The target is alanine transaminase from Protostomia.

Target sequence: MHEKTAILDSLKDRARAVYEAYNSIDGIECNPVQGSMYAFPRIEMPQKAIDKAKSLNQEADFFYAMELLENSGICVVPGSGFGQKPGTYHFRTTILPQGDVLHDMLERFNKFHNKFMKEYS

Starting minibinder sequence: QRPLTFREQQRQLIRDAVAGFARAEQIERDLIREGASPARRRRVLRPIAERNLAFFEEGLRRYALR

The predicted pose of the binder on its target:
């Protein structure tokens, strides 16, 4: 009981940190992470990135996820195909890493995303 | 036939996730074309979505970061 409550409090702190970090990044929107160990950020995908993905016969969220993996070592699952509105792109990521590891992941993500946006804007 | 490396497993997780979403999306389109009600669509798609989510969450637990 006590140990389970302490674990849940840690998850709330990490969920808030992830929510705030993603929403501070230009071109990323993230809803609050509620009752979940995963975030689902939305990406403002640049048109040049959409065009590049198309030239590779890839969806843009898949292209983004693969570029993120190869350039930062962060593995995320590209968004959803469920009735996806054209022009919207998402990915699913975890908040399970703790402390320094989570902050390192978010810092690496921020650096990747800014470089990606600069390259494709 | 050698085991996949950690990075190859990460790439495979991403591809499997996309394939799972694509299959579920096609099923939904078929149901809409057949005139299925929103309630029937939810009933058919919920177990598919739950299985896809469980698979992806386990994968992320194993391979999200190196």
């Amino acid at each position: 009981m006590h140990e389970k409550t302490a674990i849940l409090d840690s998850l709330k702190d990490r969920a808030r940190a992830v929510y705030e970090a993603y929403n501070s990044i230009d071109g990323i929107e993230c809803n609050p992470v509620q009752g979940s160990m995963y975030a689902f950020p939305r990406i403002e995908m640049p048109q040049k990135a959409i065009d590049k993905a198309k030239s590779l016969n890839q969806e843009a969220d898949f292209f983004y996820a693969m570029e993120l993996l190869e350039n930062s070592g962060i593995c995320v699952v590209p968004g959803s195909g469920f009735g996806q509105k054209p022009g919207t792109y998402h990915f699913r990521t975890t908040i399970l890493p703790q402390g320094d590891v989570l902050h390192d992941m978010l810092e690496r993500f921020n650096k990747f995303h800014n470089k990606f946006m600069k390259e494709y804007s | 036939q050698r085991p996949l490396t950690f990075r190859e497993q990460q790439r495979q997780l991403i591809r499997d996730a996309v394939a799972g979403f694509a299959r579920a999306e096609q099923i939904e389109r078929d149901l809409i074309r057949e005139g299925a009600s929103p309630a029937r669509r939810r009933r058919v798609l919920r177990p598919i979505a739950e299985r896809n989510l469980a698979f992806f969450e386990e994968g992320l637990r194993r391979y999200a970061l190196r």

Nothing here was measured in an assay: all structures and effects on binding are a model's predictions.

## Round 1: Leu53Glu

Leu53, in the binder's second helix, lay against target Arg92. The replacement Leu53Glu scored above the starting design and became the parent, the design on which further replacements were made. Glu53 formed a salt bridge with Arg92, suggesting that a complementary charge suited this spot better than a hydrocarbon.

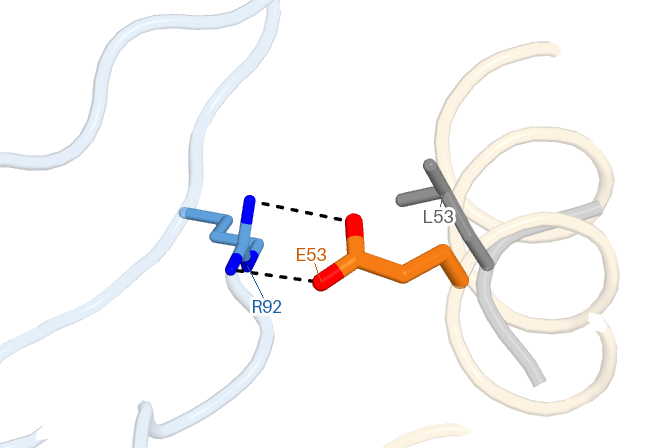
Leu53Glu beside target Arg92, with the old side chain gray, the new one orange and the target blue. Here and below, any dashes link polar atoms that lie close in one sampled model; some don't hold up in repeat predictions, and the text doesn't count them.

## Round 2: Ile14Val + Glu57Tyr

Ile14, in the binder's first helix, touched target Phe62, Ala65, Met66, Leu69, Cys75 and Pro78, while binder Glu57 met target Tyr38 and hydrogen-bonded to it through the backbone. The pair was expected to hurt binding and was dropped. The binder sat differently, with Val14 reaching only Phe62, Met66 and Pro78, and Tyr57 lying against target Pro97. Poorer filling of the hydrophobic patch or the loss of Tyr38 could have been responsible.

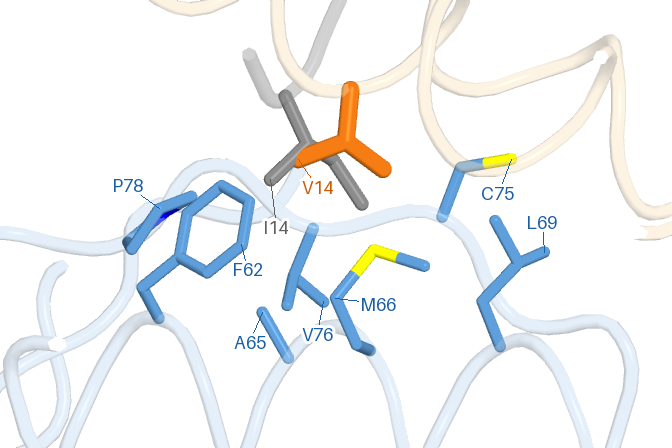
Ile14Val among target Phe62, Met66, Leu69, Cys75 and Pro78.

## Round 3: Glu28Ile

Binder Glu28, in the first helix, only grazed target Phe82. Glu28Ile scored far below the parent and was discarded. The binder could no longer be placed reliably on the target, a result that so slight an original contact does not explain.

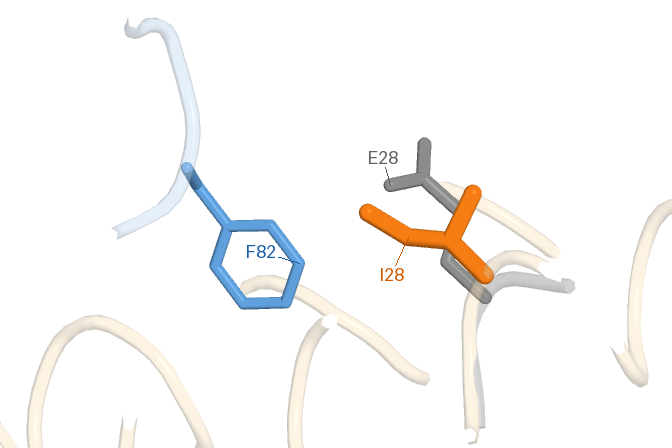
Glu28Ile laid onto the parent's pose, near target Phe82.

## Round 4: Gln10Arg + Leu13Trp

Binder Gln10 rested on target Leu69 and Cys75, and binder Leu13 just brushed Cys75. Together the replacements were expected to hurt badly, and the parent stood. No dependable binding arrangement emerged. Two larger side chains a helical turn apart may have crowded the surface around Cys75, though neither was tested alone.

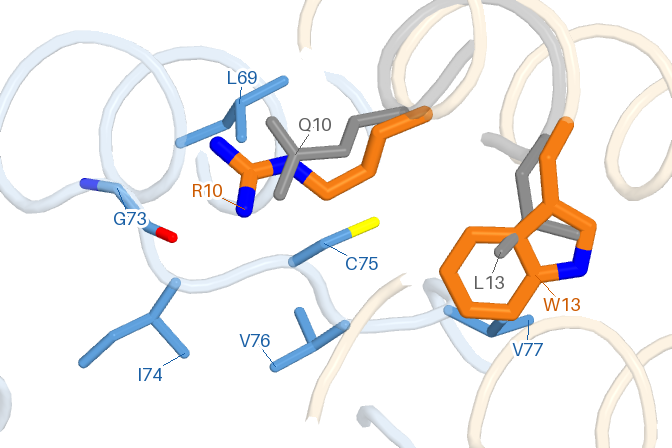
Gln10Arg + Leu13Trp laid onto the parent's pose, near target Leu69, Cys75 and Val77.

## Round 5: Leu13Phe

Binder Leu13, with its marginal contact to target Cys75, was next replaced by itself. Leu13Phe was expected to help and was carried forward. Phe13 lay across target Cys75 and Val77. Binder Tyr63 also gained Cys75 and binder Leu65 gained target Arg108, while binder Ile14 lost target Ala65. The flat ring probably covered nonpolar surface that leucine could hardly reach, so aromatic character at this position was not in itself a liability.

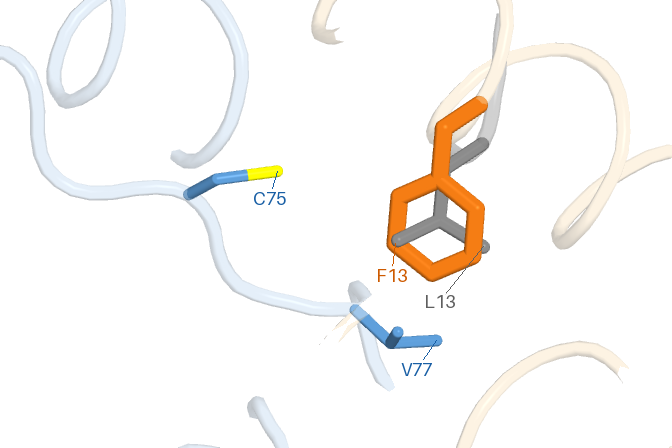
Leu13Phe beside target Cys75 and Val77.

## Round 6: Arg7Trp

Arg7, in the binder's first helix, formed a salt bridge with target Glu70, leaned on target Leu69 and hydrogen-bonded to that leucine's backbone. Arg7Trp scored below the parent and was not kept. Trp7 touched and hydrogen-bonded to Glu70 but left Leu69, which binder Arg11 picked up. A neutral indole probably could not make up for the lost charge pair and backbone bond.

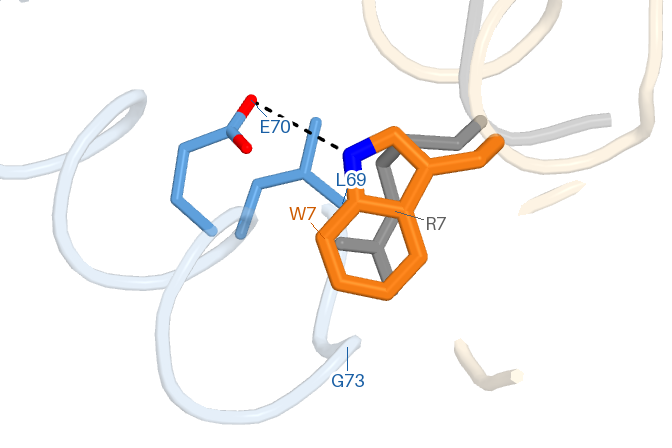
Arg7Trp with target Leu69, Glu70 and Gly73.

## Round 7: Arg66Ala

The binder's terminal residue, Arg66, shared a backbone-to-backbone hydrogen bond with target Gly73. Arg66Ala scored about level with the parent, which was retained. Ala66 made the same bond, suggesting that the arginine side chain had contributed little.

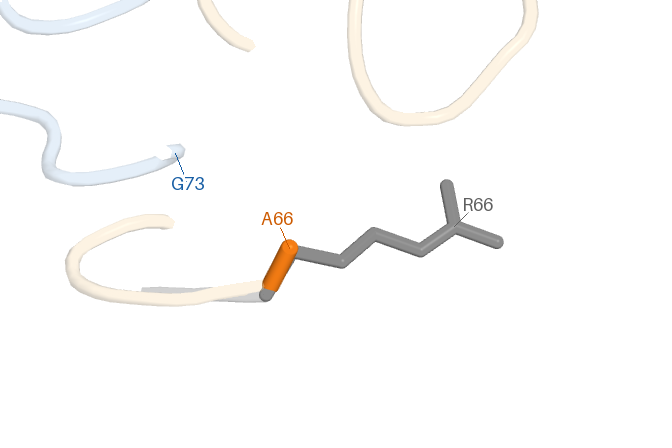
Arg66Ala next to target Gly73.

## Round 8: Tyr63Gln

Tyr63, at the end of the binder's second helix, sat against target Cys75. Glutamine there was expected to hurt greatly and was rejected. Gln63 still touched Cys75, and binder Phe56 gained target Tyr38, but binder Leu60 lost target Val76 and Val77, and binder Val18 lost target Phe62. These scattered losses suggest that the ring helped seat both helices on the target.

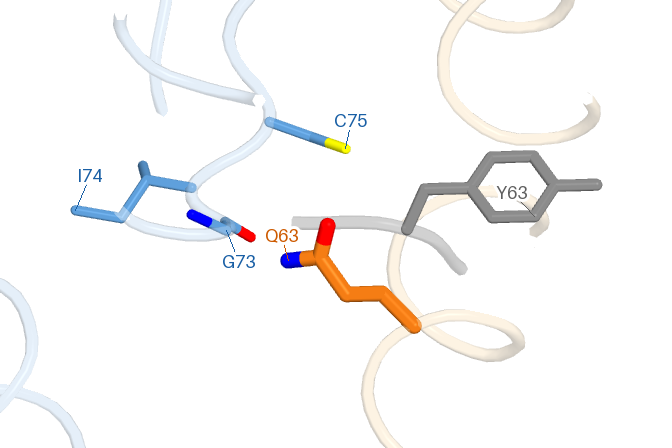
Tyr63Gln with target Gly73, Ile74 and Cys75.

## Round 9: Arg7Lys + Ile14Tyr

Binder Arg7 engaged target Leu69 and Glu70, and binder Ile14 nestled among target Phe62, Met66, Leu69, Cys75 and Pro78. The variant scored far below the parent and was set aside. Its placement was too uncertain for contacts to be read. Tyrosine may have been too bulky for the hydrophobic patch, while lysine keeps arginine's charge but offers fewer hydrogen bonds; the two effects could not be separated.

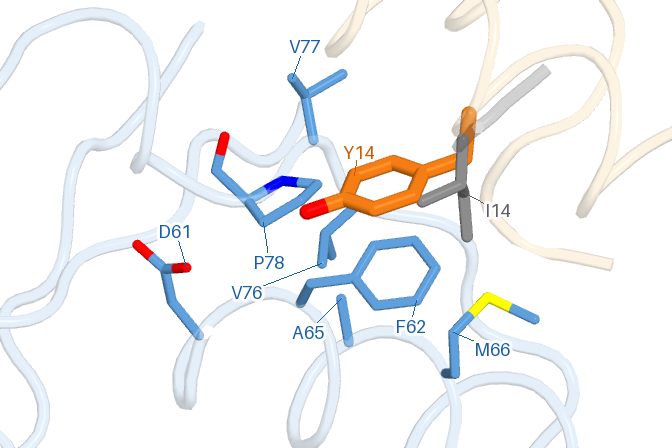
Ile14Tyr laid onto the parent's pose, among target Phe62, Ala65, Met66 and Pro78.

## Round 10: Ala64Phe

Ala64, in the binder's tail, was hydrogen-bonded to target Cys75, backbone to backbone. Ala64Phe was expected to make little difference, and alanine stayed. Phe64 preserved the bond and reached target Thr94, Pro97 and Met105, while binder Ile14 lost target Leu69. The gain at the tail may have been offset along the first helix.

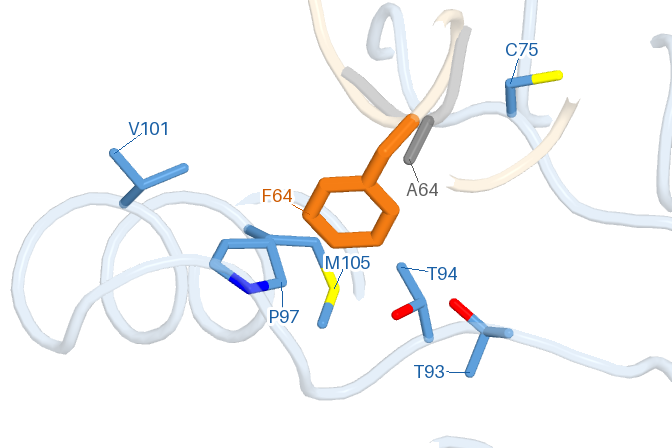
Ala64Phe with target Cys75, Thr94, Pro97 and Met105.

## Round 11: Leu65Ile + Arg66Asp

Binder Leu65 touched target Ile74, Met105 and Arg108, and binder Arg66 had its backbone bond to target Gly73. This pair scored above the parent, and both replacements were carried forward.

Ile65 kept Met105 and Arg108 but not Ile74. Asp66 retained the Gly73 bond, settled against that glycine and added a backbone hydrogen bond to Arg108, while binder Gln10 gained a bond to the Gly73 backbone. Exchanging a positive charge for a negative one near Arg108 plausibly helped, although this round alone could not apportion the credit.

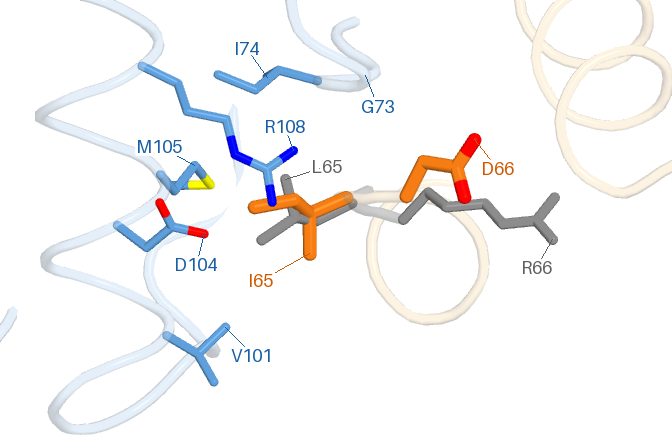
Leu65Ile + Arg66Asp with target Gly73, Ile74, Met105 and Arg108.

## Round 12: Ile65Val

Binder Ile65 rested against target Met105 and Arg108. Shortening it to valine scored about the same, leaving the parent in place. Val65 only skimmed those residues and target Gly73 and Val101, so snug packing here seemed to matter little.

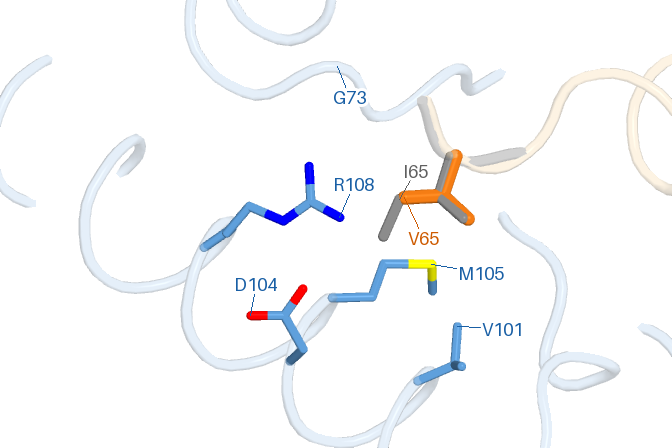
Ile65Val near target Gly73, Val101, Met105 and Arg108.

## Round 13: Val18Leu + Asp66Met

Binder Val18 touched target Phe62 and Pro78, while binder Asp66 engaged target Gly73 and Arg108. The combination was expected to hurt and was not adopted. Leu18 had the same partners as valine, but Met66 kept only the Gly73 backbone bond. Binder Ile14 lost target Leu69, and binder Ile65 gained target Ile74. Removing the charge near Arg108 was a likely cost, though the larger leucine may also have nudged the first helix.

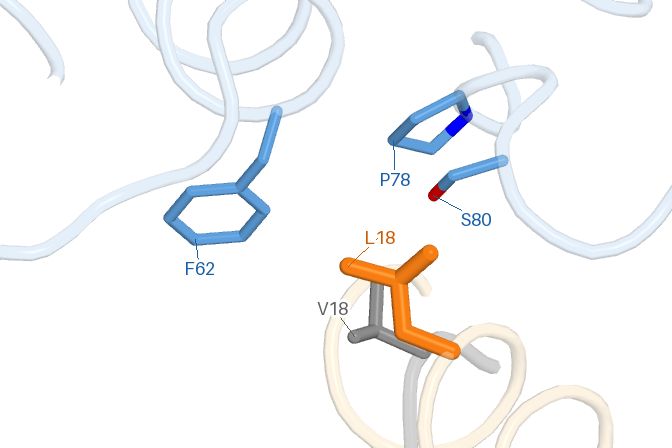
Val18Leu with target Phe62, Pro78 and Ser80.

## Round 14: Ile65Leu

Binder Ile65, in contact with target Met105 and Arg108, was returned to the starting leucine. The variant scored on a par with the parent, and isoleucine remained. Leu65 touched target Ile74 and Met105. Since either isomer served with Asp66 present, the predicted gain in round 11 probably came mainly from Arg66Asp.

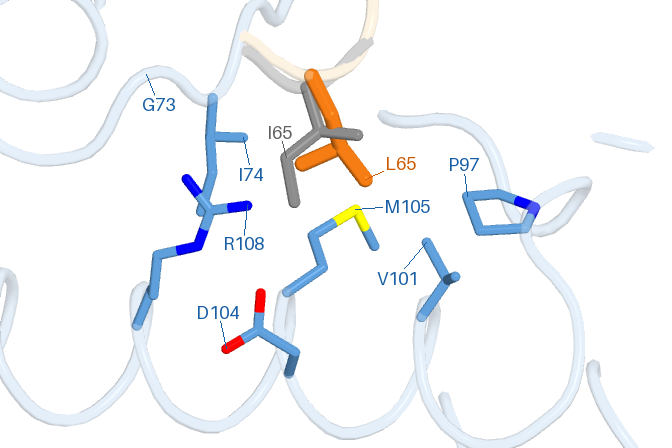
Ile65Leu near target Ile74, Met105 and Arg108.

## Round 15: Phe21Ala

Phe21, in the binder's first helix, covered target Val77, Gly81 and Phe82. Phe21Ala was expected neither to help nor to hurt appreciably, and was not taken up. Ala21 had no lasting contact with the target, which suggests that the ring's contacts had been worth little.

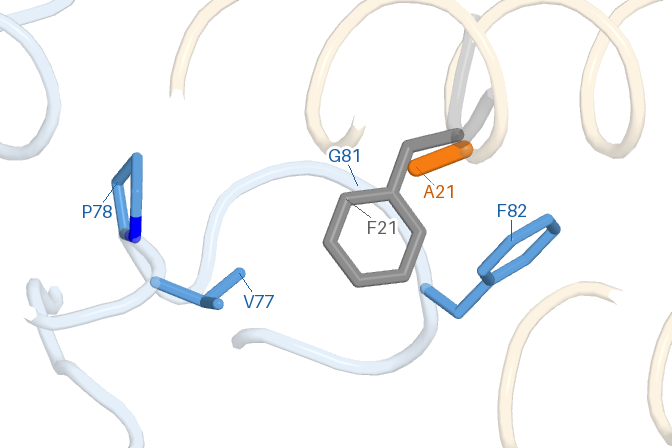
Phe21Ala with target Val77, Gly81 and Phe82.

## Round 16: Gln10Arg + Phe56Arg

Binder Gln10 touched target Leu69 and Cys75 and bonded to the target's Gly73 backbone; binder Phe56 lay on target Phe82. The double replacement scored far below the parent and was dropped.

Arg10 preserved glutamine's contacts and also pressed on Gly73, but binder Arg7 and Ile14 both lost Leu69. Arg56 put a positive charge close to target Arg92. Repulsion there would fit the preference for glutamate at nearby binder position 53, but Gln10Arg also featured in round 4 and may have shared the blame.

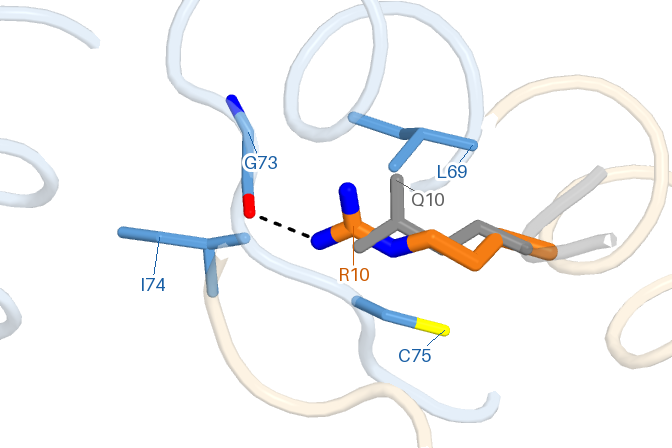
Gln10Arg with target Leu69, Gly73, Ile74 and Cys75.

## Round 17: Tyr63Val

Binder Tyr63 still lay against target Cys75. Tyr63Val was expected to hurt, so tyrosine stayed. Val63 maintained that contact, but binder Leu60 lost target Val76 and Arg92. As with glutamine, removing the ring disturbed Leu60, pointing to a supporting role that neither smaller side chain filled.

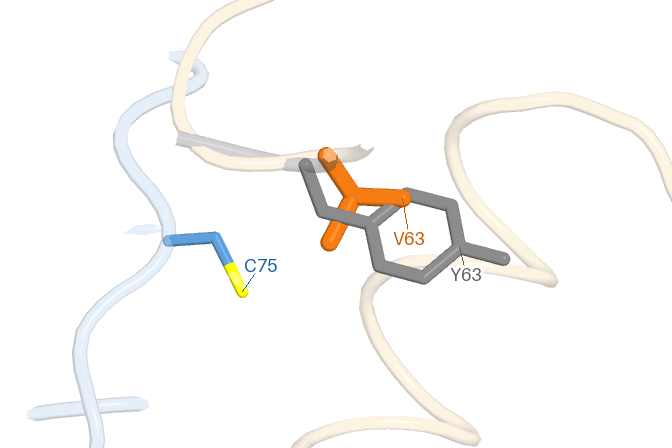
Tyr63Val beside target Cys75.

## What the predictions favor

The best design carried Leu13Phe + Leu53Glu + Leu65Ile + Arg66Asp and scored far above the start, with a confidently predicted interface.

Final sequence: QRPLTFREQQRQFIRDAVAGFARAEQIERDLIREGASPARRRRVLRPIAERNEAFFEEGLRRYAID

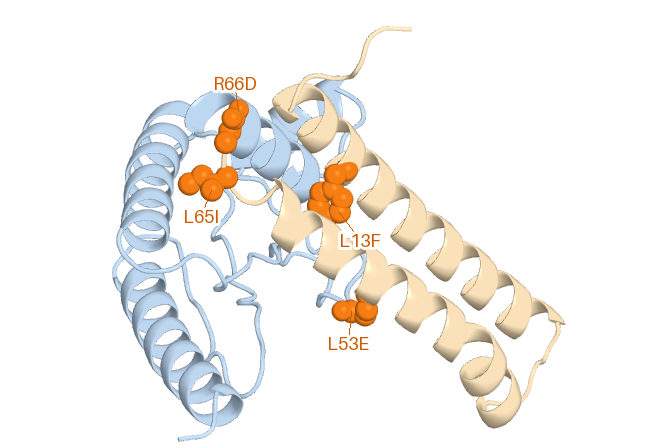
The whole final complex, with the target pale blue, the binder pale orange and side chains that differ from the start as orange spheres.

The predictions favor a hydrophobic center. Binder Ile14 fits the patch around target Phe62, Met66 and Leu69, and binder Phe13 covers target Cys75 and Val77. From the second helix, Leu60 meets target Tyr38, Val76 and Val77, apparently supported by the ring of binder Tyr63.

Around that center they favor complementary charges: binder Arg7 and Arg11 at target Glu70, binder Glu53 at target Arg92, and binder Asp66 near target Arg108. Binder Gln10 and the tail's backbone supply hydrogen bonds to the target loop holding Gly73 and Cys75. Binder positions 21, 64 and 65 tolerated the replacements tried.

The predictions argue against tryptophan at binder position 7, removing the ring at 63 and, for unclear reasons, isoleucine at 28. On the weaker evidence of paired replacements, they also discourage resizing binder Ile14, enlarging positions 10 and 13 together, and bringing positive charge toward target Arg92.